Interviewer: The target is the gamma-butyrobetaine hydroxylase-like N-terminal domain-containing protein from Actinomycetota: MSPSASERQPDVTDITIERATMELRLEFDDGLSGTIGLTELRLNCPCATCRAARQAGRAPWPTSNSQQTLELTDASLVGAWGLGITWNDGHATGIYPFASLHDWIRLGRPGFTPDSGLGN

The starting nanobody, numbered sequentially along its chain, is: QVQLQESGGGLVQAGGSLRLSCAASGSNFSTYSFGWYRQAPGKEREFVAAIDTKGLTDYRDSVKGRFTISRDNAKNTVYLQMNSLKPEDTAVYYCAALVGLEDTIRRYWGQGTQVTVSS

Modelled complex:
């Protein structure tokens, strides 16, 4: 899978929710594999609401004073490019691009940059 | 666990059309995301088109406007309609599915179908 003007985009081959360790495990066809913590995924949710919260200096989660343990309740595919996650706090608007998850594993931290298309 | 069977490939003149089909076995077809990929001899496999569980589509730029991916959940089948075919579209075309079950999402591949576009 090679984009016309940029680096080849790796395809995801396996995604596993590791509930005992609260991690998402990913494997890609370029041989990269790794895990991302579920709490880190929630805190770095790329949706507009969560971006706005972080820009305002607020954590996107927890949304109440409850001591509820964070739980991923559903993970579903969005097109060929992303993973949608629903959380037990009712938040369901986050779509995580596979390219961004690949970068996250490769860099060891969230690397959510705008798509390489250099949009305005 | 999931098996994918492509059909509809063949030899066609430039400017012609073909429709590829991908029949999926297994339960829960409506929950799978699908894509078409292609590989020409000596080249890396490349993305062609994708369709998610809600019918949202995406395409490689070079085929946009000429190719259409669609799905029929009642027939457990994904299609690739290929119009205005060019010799550079010659390749083995593969159907792929991302299949979620419980806590796992895994990619499955078909065996491929040959498309040859002559000038």
């Amino acid at each position: 899978m090679s984009p016309s003007a940029s680096e080849r985009q790796p395809d995801v081959t396996d995604i596993t929710i590791e509930r005992a360790t609260m991690e998402l495990r990913l494997e890609f066809d370029d041989g990269l594999s790794g895990t991302i913590g579920l709490t880190e995924l929630r805190l770095n949710c790329p949706c507009a609401t969560c971006r706005a919260a972080r820009q305002a200096g607020r954590a996107p989660w927890p949304t109440s004073n409850s001591q509820q343990t964070l739980e991923l309740t559903d993970a579903s595919l969005v097109g060929a490019w992303g993973l949608g996650i629903t959380w037990n706090d009712g938040h369901a608007t986050g779509i995580y691009p596979f390219a961004s998850l690949h970068d996250w594993i490769r860099l060891g931290r969230p690397g959510f940059t705008p798509d390489s298309g250099l949009g305005n | 666990q999931v098996q994918l069977q492509e059909s509809g490939g063949g030899l066609v003149q430039a400017g012609g059309s073909l429709r590829l089909s991908c029949a999926a076995s297994g339960s829960n077809f409506s929950t799978y995301s699908f894509g078409w990929y292609r590989q020409a001899p000596g080249k890396e496999r490349e993305f062609v088109a994708a369709i998610d569980t809600k019918g949202l589509t995406d395409y490689r730029d070079s085929v946009k406007g000429r190719f259409t991916i669609s799905r029929d959940n009642a027939k457990n089948t994904v299609y690739l309609q290929m119009n205005s075919l060019k010799p550079e579209d010659t390749a083995v075309y593969y159907c792929a599915a991302l299949v979620g079950l419980e806590d796992t999402i895994r990619r499955y591949w078909g065996q491929g179908t040959q498309v040859t576009v002559s000038s």

Designer: All structures and binding effects here come from computation rather than measurement.

Interviewer: Does putting tyrosine in place of Leu98 and asparagine in place of Asp103 strengthen the nanobody's binding?

Designer: No, predicted binding gets far weaker. In the starting design, our template, CDR3 residue Leu98 rests against target Val12 and Leu77. Asp103 makes a backbone hydrogen bond with target Ile17 and a salt bridge with target Arg19. The variant has no reliable modelled placement, and I cannot divide the blame between its changes.

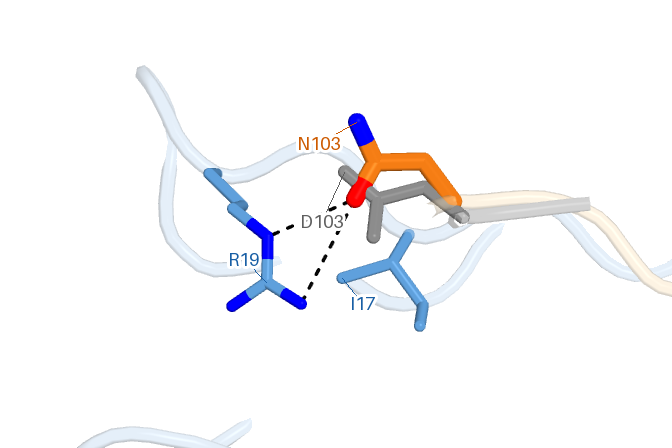
Asparagine in place of Asp103 near target Ile17 and Arg19, with the old side chain gray, the new one orange and target residues blue. Throughout, dashed lines are the polar contacts of just the one model drawn; some don't hold up in repeat predictions, and the text doesn't count them.

Interviewer: How does glycine in place of Asp103 compare with the template?

Designer: It probably underperforms by a wide margin. Again, no dependable binding arrangement emerges. Glycine cannot pair with target Arg19, and its flexibility may also loosen the backbone that lies against target Ile17.

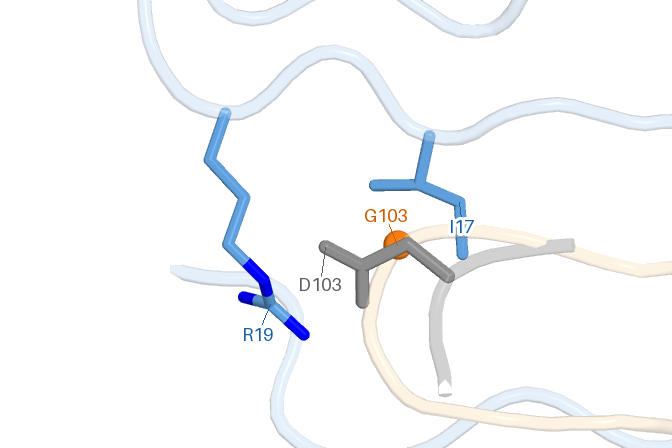
Glycine in place of Asp103, with target Ile17 and Arg19.

Interviewer: Is my colleague right that arginine in place of Gly100 binds more poorly?

Designer: No, it is predicted to bind more strongly, and it becomes the template. This CDR3 glycine has no lasting target contact, whereas arginine forms a salt bridge with target Asp74 and a hydrogen bond to the backbone of target Ala75. These apparently outweigh the nearby positive charge of target Arg19 and the loss of contacts from binder Glu44 to target Arg8 and binder Ala50 to target Ala80.

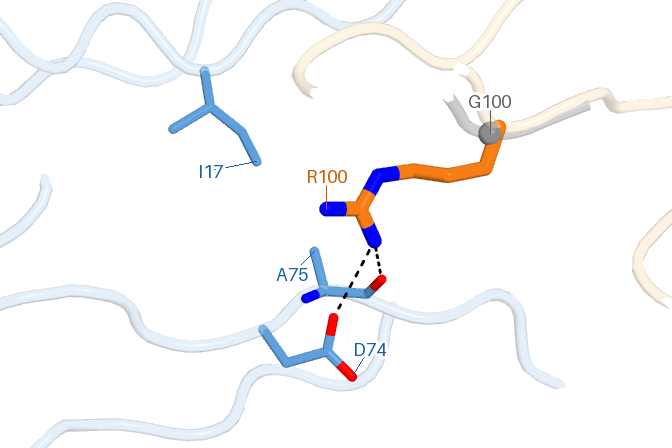
Arginine in place of Gly100, with target Ile17, Asp74 and Ala75.

Interviewer: Does leucine in place of Arg100 strengthen binding?

Designer: No, modelled binding gets weaker. Leucine gives up the salt bridge and hydrogen bond and only grazes target Ala75, although binder Glu44 regains target Arg8. That suggests arginine's charged, hydrogen-bonding tip matters more than bulk.

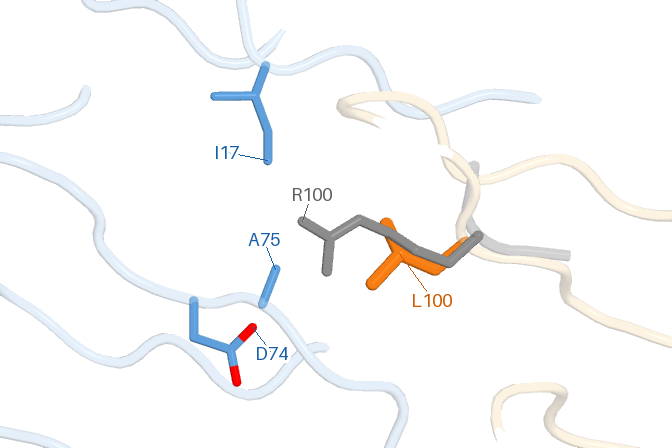
Leucine in place of Arg100, with target Ile17, Asp74 and Ala75.

Interviewer: Evaluate methionine in place of Phe34 together with glycine in place of Glu102.

Designer: The pair probably outperforms the template, so both changes carry forward. Neither position, in CDR1 and CDR3 respectively, steadily contacts the target before or after. Elsewhere, binder Ser33 gains a hydrogen bond to the backbone of target Gly79, and binder Glu44 and Ala50 recover their contacts. The benefit may be indirect, through loop shape, and neither change can take sole credit.

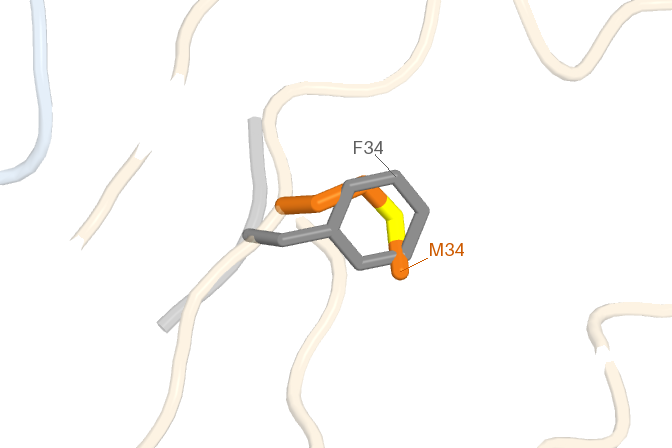
Methionine in place of Phe34, with no target residue near enough to draw.

Interviewer: My colleague thinks serine in place of Thr104 weakens binding. Do you agree?

Designer: No, predicted binding is comparable, and threonine stays. This CDR3 residue only brushes target Asp14, Ile15 and Thr16, and serine still brushes the latter two. Threonine's extra methyl group seems to contribute little.

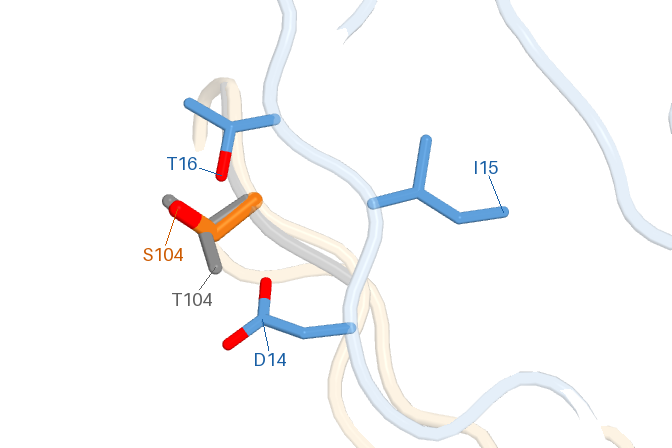
Serine in place of Thr104, with target Asp14, Ile15 and Thr16.

Interviewer: Is binding stronger with threonine in place of Asp52 and leucine in place of Asp103?

Designer: No, it is expected to be far weaker. Leucine keeps the backbone bond to target Ile17 and still lies against Ile17 and Arg19, but cannot form the salt bridge. In CDR2, threonine loses aspartate's hydrogen bond to the backbone of target Gly79. Binder Ser33's hydrogen bond and Ala50's packing also go. The missing charge at 103 is a plausible cause, but this variant does not isolate it.

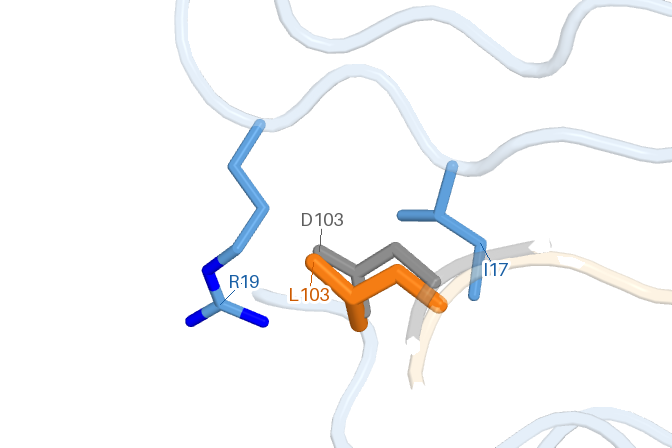
Leucine in place of Asp103, with target Ile17 and Arg19.

Interviewer: How do you rate arginine in place of Thr104 combined with lysine in place of Arg107?

Designer: It probably matches the template, so neither change is kept. Arg104 adds a salt bridge with target Asp14. Further along CDR3, Lys107 preserves the backbone pairing and packing with target Thr13, while trading a hydrogen bond to the backbone of target Val12 for a salt bridge with target Asp11. Binder Glu44 stops packing against target Arg8. The gains and losses may cancel.

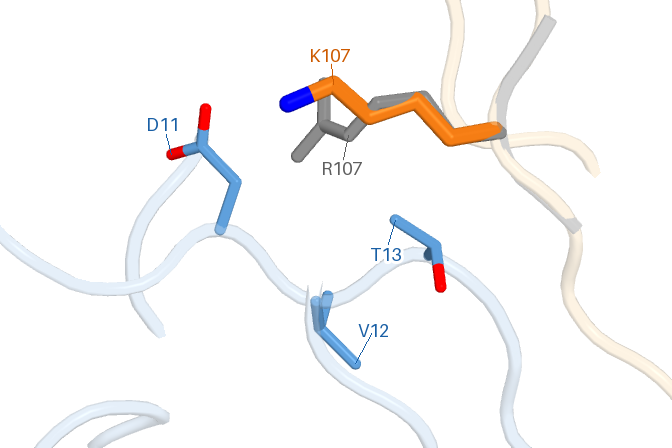
Lysine in place of Arg107, with target Asp11, Val12 and Thr13.

Interviewer: Does tyrosine in place of Thr104 bind more poorly, as my colleague suspects?

Designer: No, computed binding is similar, and the template stands. Tyrosine turns a glancing touch into packing against target Thr16, with no evident benefit. The position appears to tolerate quite different side chains.

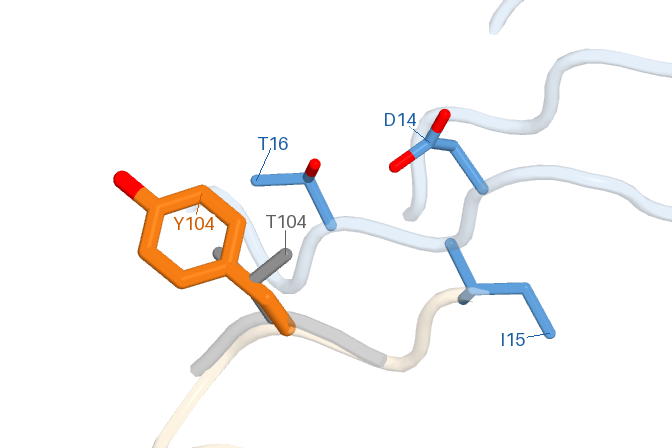
Tyrosine in place of Thr104, with target Asp14, Ile15 and Thr16.

Interviewer: Does leucine in place of Arg106 improve binding?

Designer: No, predicted binding falls sharply. This CDR3 arginine forms a salt bridge with target Asp14. Leucine still touches that aspartate but offers no countercharge, which may explain the loss. The binder also shifts on the target, and its Glu44 no longer packs against target Arg8.

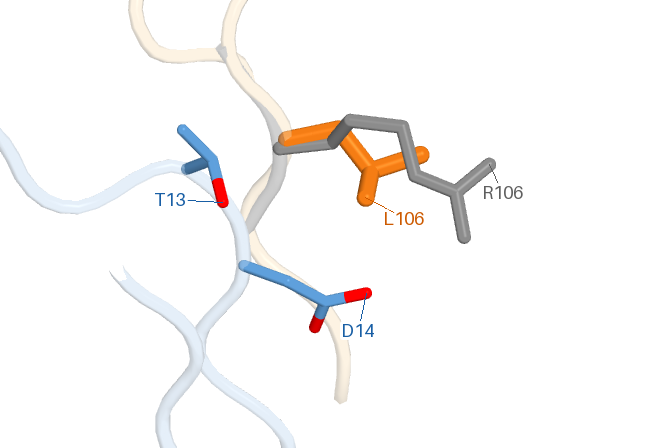
Leucine in place of Arg106, with target Thr13 and Asp14.

Interviewer: Assess glutamate in place of Ile105 against the template.

Designer: It probably underperforms severely. Ile105, in CDR3, pairs its backbone with target Ile15 and nestles against target Ile15 and Leu77. The variant cannot be placed with confidence, plausibly because burying a negative charge among those hydrophobic side chains is costly.

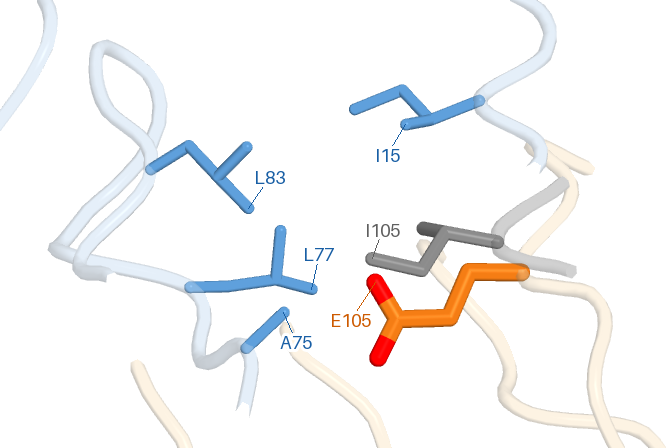
Glutamate in place of Ile105, overlaid on the template's pose, with target Ile15, Ala75, Leu77 and Leu83.

Interviewer: My colleague expects poorer binding with lysine in place of Arg106. What is your opinion?

Designer: Binding is predicted to be comparable, and arginine stays. Lysine lies against target Asp14 and preserves the salt bridge. Set beside the leucine result, this suggests that positive charge matters here more than arginine's particular shape.

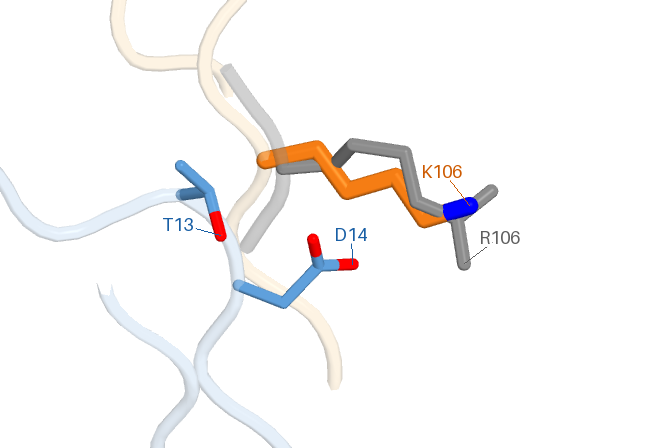
Lysine in place of Arg106, with target Thr13 and Asp14.

Interviewer: Does valine in place of Ser33 strengthen binding?

Designer: Yes, it strengthens predicted binding, and this variant becomes the template. The CDR1 serine touches target Leu77 and hydrogen bonds to the backbone of target Gly79. Valine gives up that bond but packs against both Leu77 and Ala80 of the target, while binder Ala50 loses its contact with Ala80. A small hydrophobic side chain seems to suit this nonpolar patch better.

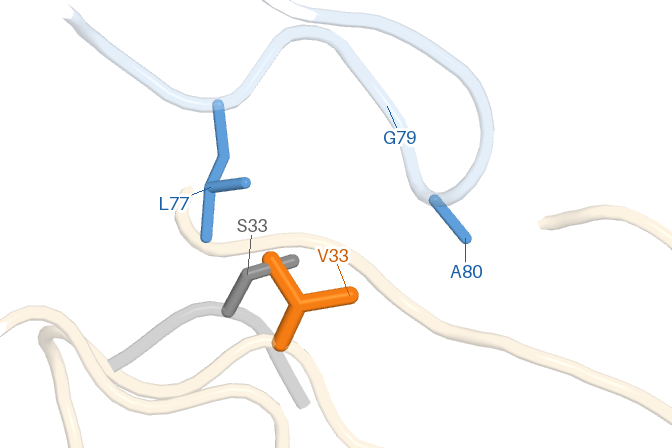
Valine in place of Ser33, with target Leu77, Gly79 and Ala80.

Interviewer: Evaluate glutamine in place of Asp52 together with leucine in place of Arg100.

Designer: It probably falls far short of the template. Asp52 now simply rests against target Gly79, as does glutamine, and binder Val33 gains a contact there too. Leu100 reaches target Leu77 but forfeits the polar bonds to target Asp74 and Ala75. That fits the earlier result for this leucine, though the contacts do not reveal what glutamine contributes.

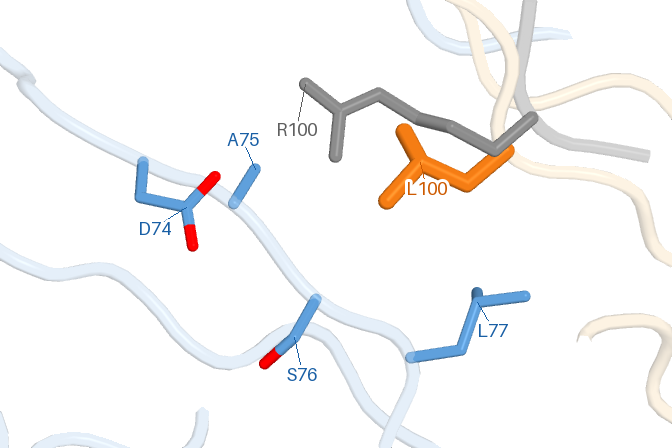
Leucine in place of Arg100, with target Asp74, Ala75, Ser76 and Leu77.

Interviewer: Is it true, as my colleague thinks, that phenylalanine in place of Leu98 binds more poorly?

Designer: Yes, the prediction agrees with your colleague. The binder's leucine fits against Val12, Leu77 and Phe98 of the target, and the new ring keeps only Leu77. Packing also disappears between binder Val33 and target Ala80, binder Asp52 and target Gly79, and binder Ile105 and target Ile15. Binder Thr104 gains a hydrogen bond to target Thr16, and Arg107 gains salt bridges with target Asp11 and Asp29, apparently without compensating. The ring may be too bulky for this spot.

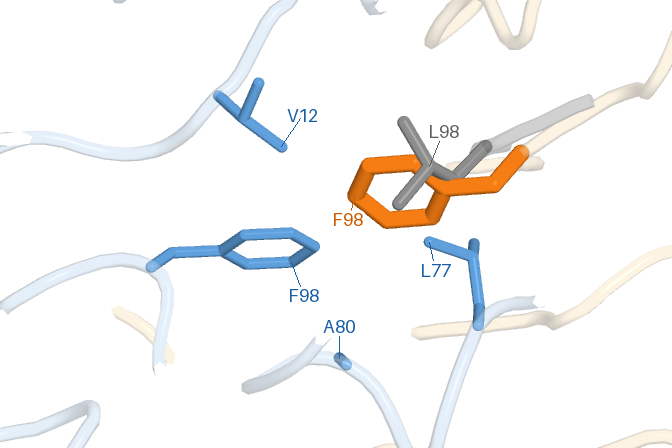
Phenylalanine in place of binder Leu98, with target Val12, Leu77, Ala80 and Phe98.

Interviewer: Does glutamine in place of Asp58 strengthen binding?

Designer: No, modelled binding stays about the same, so the change is not kept. This CDR2 aspartate hardly reaches target Ala5, while glutamine hydrogen bonds to the backbone of target Ala80. The contacts do not explain why that brings no gain.

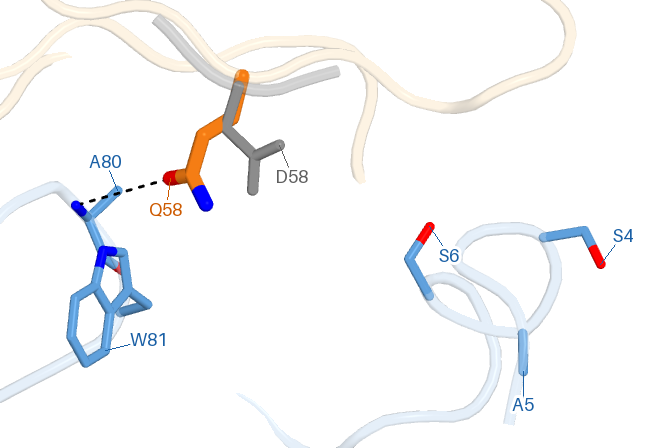
Glutamine in place of Asp58, with target Ser4, Ala5, Ser6, Ala80 and Trp81.

Interviewer: Which design comes out best overall?

Designer: The one with valine in place of Ser33, methionine in place of Phe34, arginine in place of Gly100 and glycine in place of Glu102. It is predicted to bind far better than the starting nanobody, with a confidently modelled interface.

Its sequence is: QVQLQESGGGLVQAGGSLRLSCAASGSNFSTYVMGWYRQAPGKEREFVAAIDTKGLTDYRDSVKGRFTISRDNAKNTVYLQMNSLKPEDTAVYYCAALVRLGDTIRRYWGQGTQVTVSS

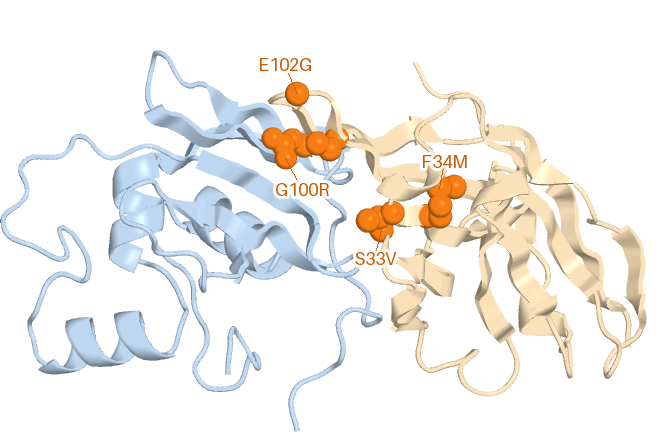
The whole final complex, with the target pale blue, the binder pale orange and side chains that differ from the start as orange spheres.

Interviewer: What does this target want from a binder?

Designer: The predictions favor a CDR3 whose backbone at 103, 105 and 107 pairs with the target strand at Ile17, Ile15 and Thr13. Around that pairing they favor complementary charges: aspartate at 103 for target Arg19, arginine or lysine at 106 for target Asp14, and arginine at 100 for target Asp74. They also favor aliphatic side chains around target Leu77, supplied by binder Val33, Leu98 and Ile105.

In the best model, framework Tyr37 hydrogen bonds to target Asp11 and binder Asp52 meets target Gly79, though no variant isolates either. Binder Met34 and Gly102 are favored as a pair, while positions 104 and 58 tolerate the changes tried. The predictions argue against an aromatic ring at binder position 98, a negative charge at 105, and uncharged replacements at 100, 103 or 106.